The starting design is a 66-residue minibinder against a 4-methyl-5(B-hydroxyethyl)-thiazole monophosphate biosynthesis protein from Eubacteriales.

Target sequence: MAKVAVFIADGSEEVEAITPVDLLRRAKVDVDVVSVMDSLEISASRDVKITADKLIGEINFDDYDLLVLPGGVRGTNNLNACEVLKKQLVRFNDQGKGIAAICAAPTVFAGLGLLNGKTSTCNPGFWEELRANGADVIEDSKVVVNGNIITSQAMGTSVDFGLELVGYLCGEEEKESLRKNIRFGAI

Starting binder: RNRRLKDFSEEERKEIFKVVFERVKESFPAALEYADFEDENFTEEDERAALLRMIKSELRRYLRNN

Here is the predicted structure of the unmutated complex.
Amino acid sequence: MAKVAVFIADGSEEVEAITPVDLLRRAKVDVDVVSVMDSLEISASRDVKITADKLIGEINFDDYDLLVLPGGVRGTNNLNACEVLKKQLVRFNDQGKGIAAICAAPTVFAGLGLLNGKTSTCNPGFWEELRANGADVIEDSKVVVNGNIITSQAMGTSVDFGLELVGYLCGEEEKESLRKNIRFGAI
Amino acid sequence: RNRRLKDFSEEERKEIFKVVFERVKESFPAALEYADFEDENFTEEDERAALLRMIKSELRRYLRNN
């Protein structure tokens, strides 16, 4: 069974964080919501209160197949301040294990050099930052999959992003079944 | 190439940072506009962190291309 860590910080975008958790759990994936702050209690970007499952100091990264970073500019700054997380992102990428980010959060990957020469996307406000770090930015896709790296644009593409994570871990048949069951794209 | 800031003269470094700051000025308003829209709790410290990240990104681009 696949296991996923979805990281969360004060200022993380609520929908971008919760949507992957919801969709992955619907697909029977084991998901931990992991706080990078010193508390399980998170105040998301629009003051939705979220209690994480674990602190980052309590997890063993070897248990996970995929690391997921939600956006929110303040949340992204807090994720980027976490040296433990950043070292593990590099390690996961070196191992060919999944790393995924949405909205502002792909800038964390870019700053680590992980997107150099790779197709990817992010919030349009940060496309130039990705390009400055050598990324081949795709502007007209809601989600970009480049091997083990999955990136998406914004809160409005959260469902597309979460479904793609399901596809990455569980296969296209499971992704499509889930899409239909949640009525995404029905009208 | 693999050139580092210390491999440049003081005059060259001044020119490098001029170019970098102009690139950041072009890119930074869009990022700030997004940040102001996204988070009412966005602080001056958050703005400085984003600015620093952009300066580092543009410096990397410059050194890679020159």

The binder sits on the target with two helices and the loop between them. Helix 1 rests Y34 near the target's F126, the acidic loop faces the target's R46 and R74, and helix 2 lays several arginines along the target's E128 to N133. Each mutant is compared with the incumbent, the best design so far. All structures and outcomes here are computed, with predicted complexes assessed at the interface rather than measured.

## Mutant 1: R53K and S57Y

In binder helix 2, R53 forms a salt bridge with the target's E129 and a hydrogen bond with N77, while S57 hydrogen-bonds to the target's N133. With R53K and S57Y, predicted binding goes down sharply. No reliable pose emerges. Lysine may fail to reproduce arginine's hydrogen bonding, or tyrosine may be too bulky; the pair cannot tell us which.

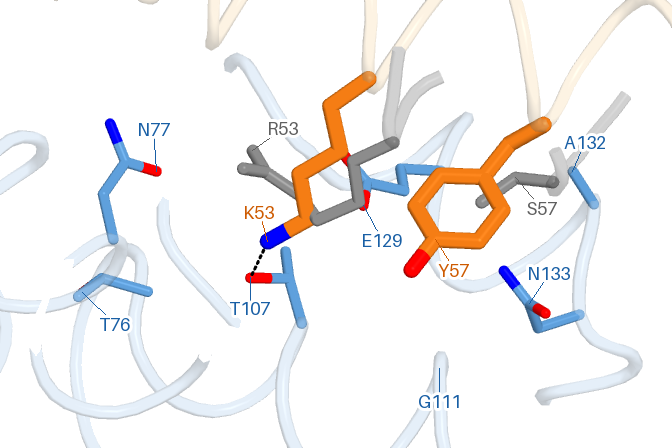
R53K and S57Y near the target's N77, E129 and N133, with old side chains gray, new ones orange and target residues blue. Throughout, dashed lines are the polar contacts of just the one model drawn; the text goes by what most predictions agree on, which may be fewer bonds.

## Mutant 2: Y34D and D46F

The binder's Y34, in helix 1, lies against the target's V73, C103, N123 and F126. Its D46, in helix 2, touches the target's R74 and makes a backbone hydrogen bond with N77. What Y34D and D46F do is greatly reduce predicted binding. The binder cannot be placed with confidence. Putting charge on a largely nonpolar patch could be costly, as could removing an acid beside R74.

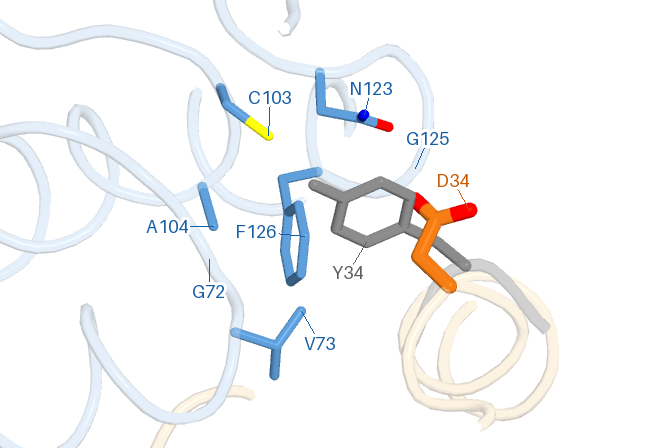
Y34D among the target's V73, C103, N123 and F126.

## Mutant 3: R60E

The binder's R60, in helix 2, hydrogen-bonds to the target's N133. When R60E is introduced, the modelled complex is weaker. Its pose is uncertain, but glutamate is shorter than arginine and cannot donate a hydrogen bond, so it probably cannot serve N133 in the same way.

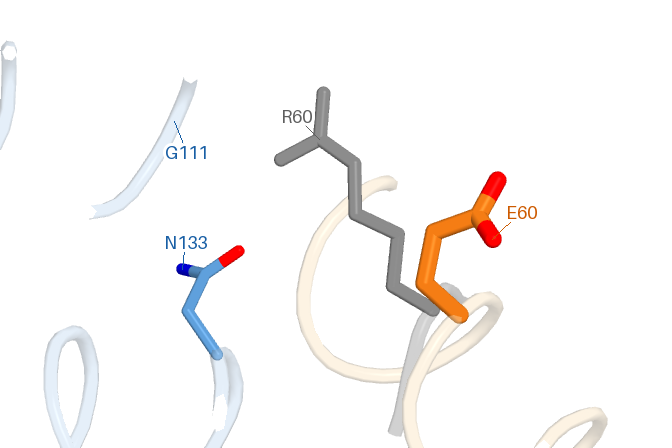
R60E with the target's G111 and N133.

## Mutant 4: Y34W and R61K

Y34W enlarges the binder ring beside the target's V73 and F126. R61K replaces a helix 2 arginine that pairs with the target's E128 and leans on A132. What happens to predicted binding is that it falls. There is no dependable pose to inspect. Both edits preserve the general chemistry, which suggests that shape matters at one or both sites.

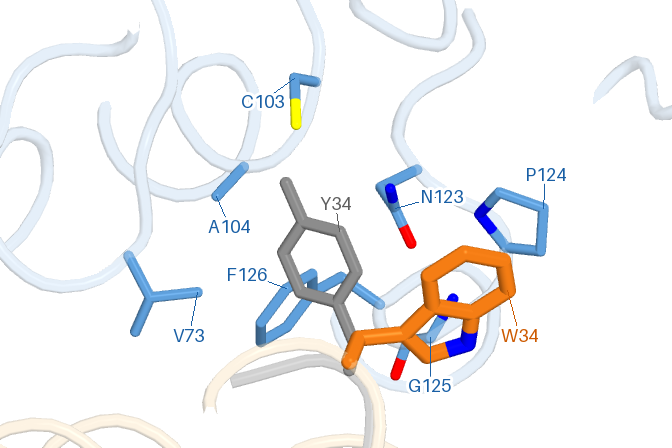
Y34W near the target's V73, N123 and F126.

## Mutant 5: S57N

S57N gives the binder a larger polar side chain where serine hydrogen-bonds to the target's N133. Introducing it greatly lowers predicted affinity. The model settles on no convincing pose. Asparagine can also form hydrogen bonds, so its size is the likelier problem, a reading that fits the earlier tyrosine too.

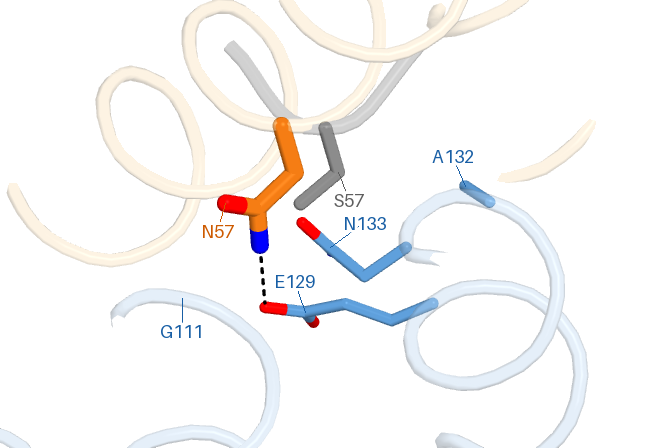
S57N with the target's E129, A132 and N133.

## Mutant 6: R53Y

R53Y puts an aromatic ring in place of the binder arginine that reaches the target's N77 and E129. Predicted binding goes down steeply. Again the placement is unreliable. Neutral tyrosine cannot form the salt bridge, and since this edit stands alone, it suggests that arginine's particular reach and charged tip matter here.

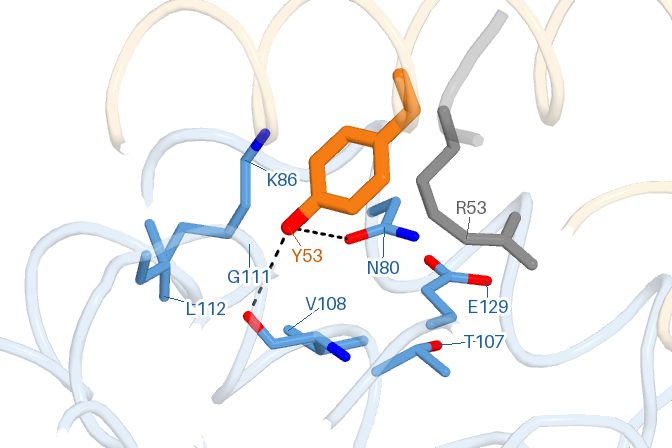
R53Y near the target's N80, T107 and E129.

## Mutant 7: S57A

S57A removes the binder hydroxyl that hydrogen-bonds to the target's N133. What this does is boost predicted binding, and the mutant becomes the incumbent. A57 only grazes the target's E129, A132 and N133, and the binder's D39 stops packing against R74. The serine hydrogen bond appears dispensable. Alanine favors helices and needs little room, so it may let helix 2 sit close where asparagine and tyrosine would crowd it.

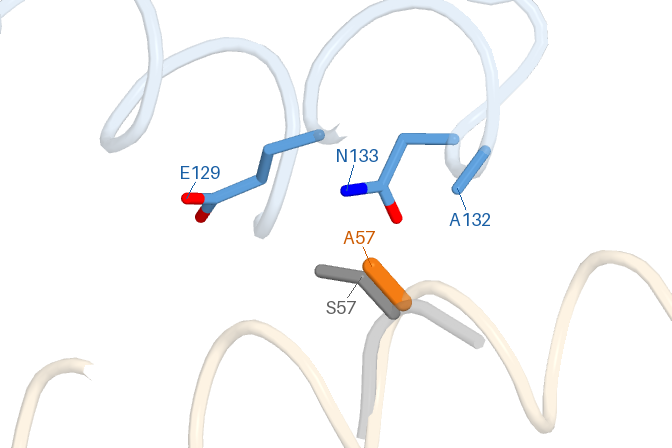
S57A facing the target's E129, A132 and N133.

## Mutant 8: E38S

In the binder loop, E38 touches the target's G72 and makes a backbone hydrogen bond with R46, while its negative charge lies near the target's E13. When E38S is introduced, the predicted complex is tighter, and the edit joins S57A in the incumbent. S38 has no consistent partner, but the binder's Y34 now meets the target's G125, and D36 meets R46. Relief of repulsion from E13 is a plausible reason.

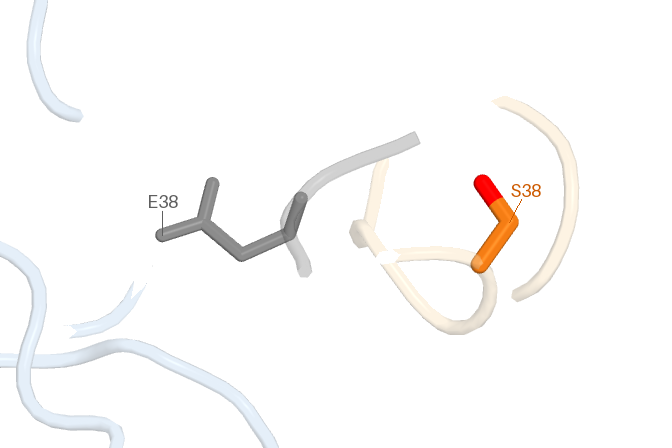
E38S, with the old binder laid onto the new pose and no target residue near enough to draw.

## Mutant 9: N41K

The binder's loop residue N41 hydrogen-bonds to D47 on a target strand. What happens with N41K is that predicted binding drops. K41 forms a salt bridge with D47, but also presses against the target's positively charged R74. Farther off, the binder's Y34 shifts toward V73 and C103, losing its backbone hydrogen bond with N123. The repulsion and rearrangement probably outweigh the new ion pair.

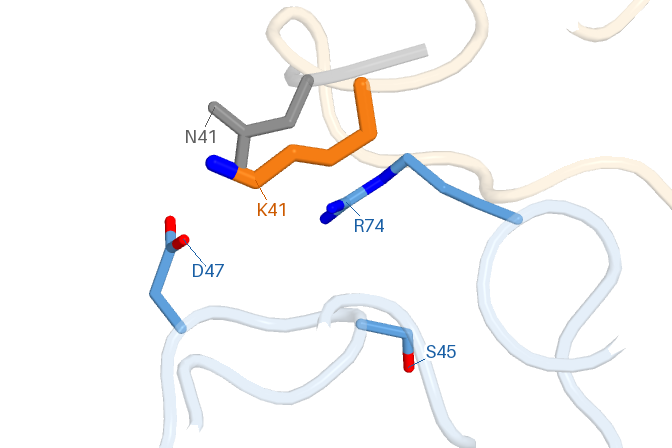
N41K with the target's S45, D47 and R74.

## Mutant 10: A35F and F42W

In the binder loop, A35 touches the target's F126, and F42 rests on V73 and R74. Introducing A35F and F42W lowers predicted affinity. F35 reaches V73 as well as F126, and W42 keeps the old partners. However, the binder's F37 loses V73, A31 loses G125, and Y34 loses its backbone hydrogen bond with N123. The added bulk seems to displace existing contacts, though either edit could be responsible.

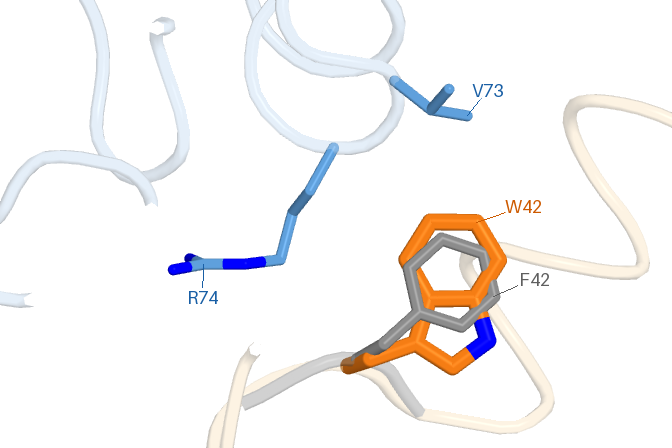
F42W against the target's V73 and R74.

## Mutant 11: D46W and R53T

The binder's D46 sits against the target's R74 and N77, while R53 now engages T107 as well as N77 and E129. With D46W and R53T, predicted binding falls a long way. No trustworthy pose results. Threonine is short and uncharged, so the loss fits the earlier replacements of R53, but tryptophan's share is unknown.

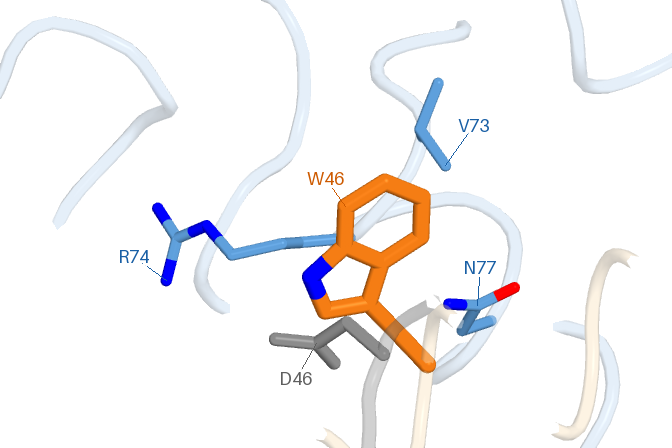
D46W by the target's V73, R74 and N77, with the mutant laid onto the earlier design's pose.

## Mutant 12: A30K and F42M

A30, in binder helix 1, just brushes the target's G125, and the loop's F42 lies on V73 and R74. What A30K and F42M do is strengthen predicted binding, so both enter the incumbent. K30 reaches the target's P124 and W127, while M42 keeps only V73. The binder's A35 gains a backbone hydrogen bond with N123, although S27, A31 and Y34 each give up some packing. Lysine's long chain may supply useful surface, and flexible methionine may ease the loop's fit, but neither is tested alone.

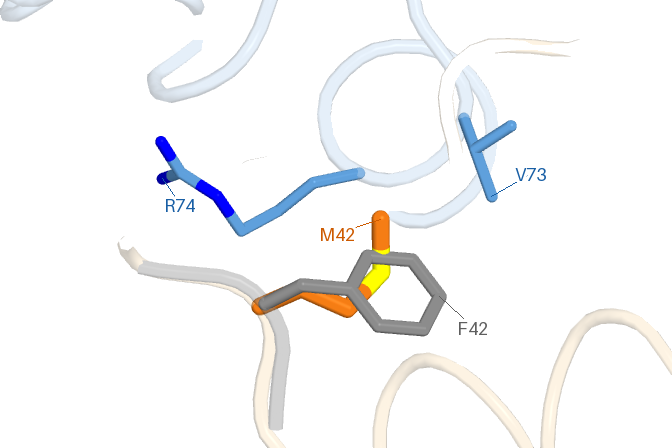
F42M beside the target's V73 and R74.

## Mutant 13: K30L and R60A

The binder's K30 lies on the target's P124 and W127, and R60 hydrogen-bonds to N133. When K30L and R60A are introduced, the predicted complex is much weaker. L30 merely skims G125, and A60 has no lasting contact. The binder's A57 also loses E129, and R61 loses its hydrogen bond to the backbone of E128. Both replacements probably lack the reach, though their effects cannot be separated.

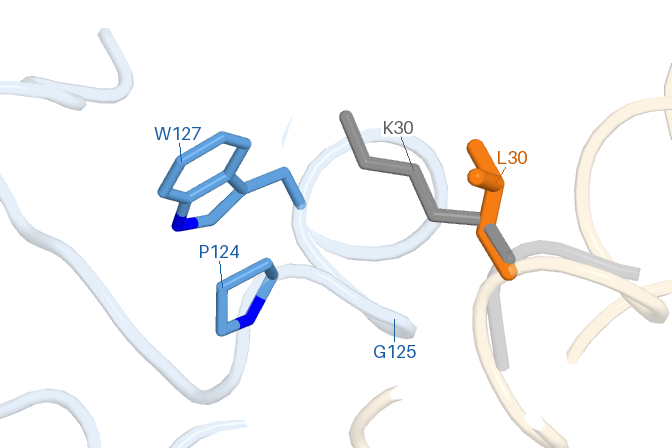
K30L near the target's P124, G125 and W127.

## Mutant 14: R64F

Near the end of binder helix 2, R64 hydrogen-bonds to the backbone of the target's A132. What happens with R64F is that predicted binding declines. F64 finds no stable partner and A57 loses E129, although R60 gains a hydrogen bond to the backbone of the target's G111. The site seems to suit a hydrogen bond donor, which phenylalanine's ring is not.

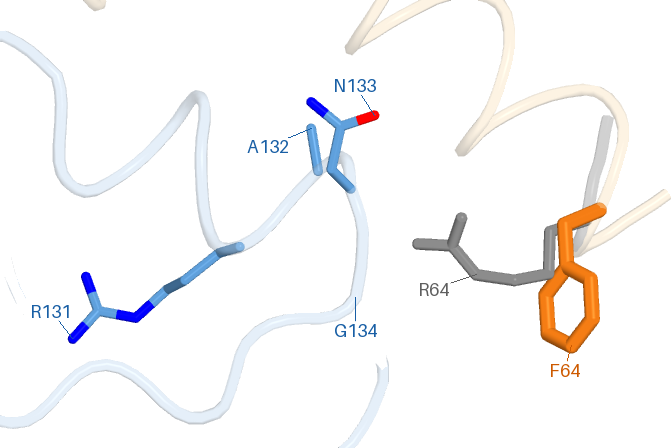
R64F with the target's R131, A132 and N133.

## Mutant 15: K30R and Y34F

The binder's K30 covers the target's P124 and W127, while Y34 touches P124 and makes a backbone hydrogen bond with N123. Introducing K30R and Y34F keeps predicted affinity about the same, and the incumbent stays. R30 retains P124 and trades W127 for G125, while F34 preserves tyrosine's contacts. The hydroxyl therefore looks unnecessary, unless the two edits offset each other.

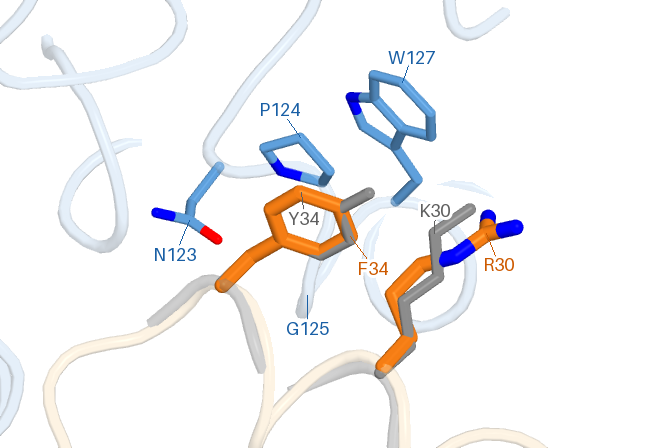
K30R and Y34F with the target's N123, P124, G125 and W127.

## What this target wants from a binder

The best design carries A30K, E38S, F42M and S57A. Its interface is confidently modelled, and its predicted binding is far better than that of the start.

Final binder: RNRRLKDFSEEERKEIFKVVFERVKESFPKALEYADFSDENMTEEDERAALLRMIKAELRRYLRNN

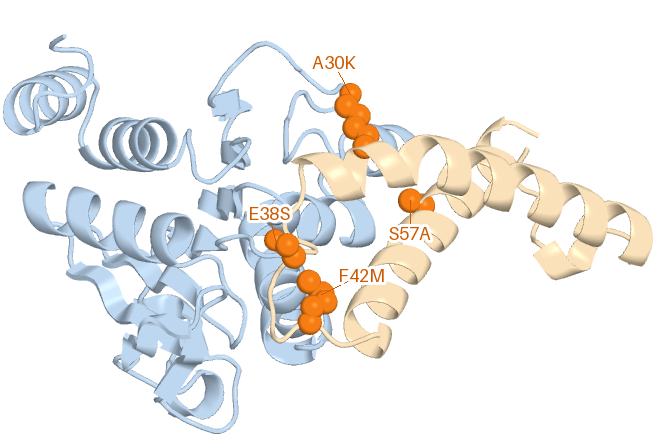
The whole final complex, with the target pale blue, the binder pale orange and side chains that differ from the start as orange spheres.

In binder helix 2, the predictions favor arginine at 53 for the target's T107 and E129, at 60 for N133, and at 64 for the backbone of A132. R61 pairs with the target's E128, as does R23 from helix 1, though neither is tested alone. Position 57 does best with small, nonpolar alanine.

Along the target's N123 to W127, they favor a long, basic side chain at binder position 30 and tyrosine or phenylalanine at 34, on evidence from paired edits. In the binder loop, they favor serine over glutamate at 38 and neutral asparagine at 41. F37 and M42 cover the target's V73, while the binder's D36, D39 and D46 face the target's R46 and R74.

The predictions argue against replacing the helix 2 arginines, enlarging position 57, adding large rings at 35 and 42 together, and placing like charges beside the target's E13 or R74.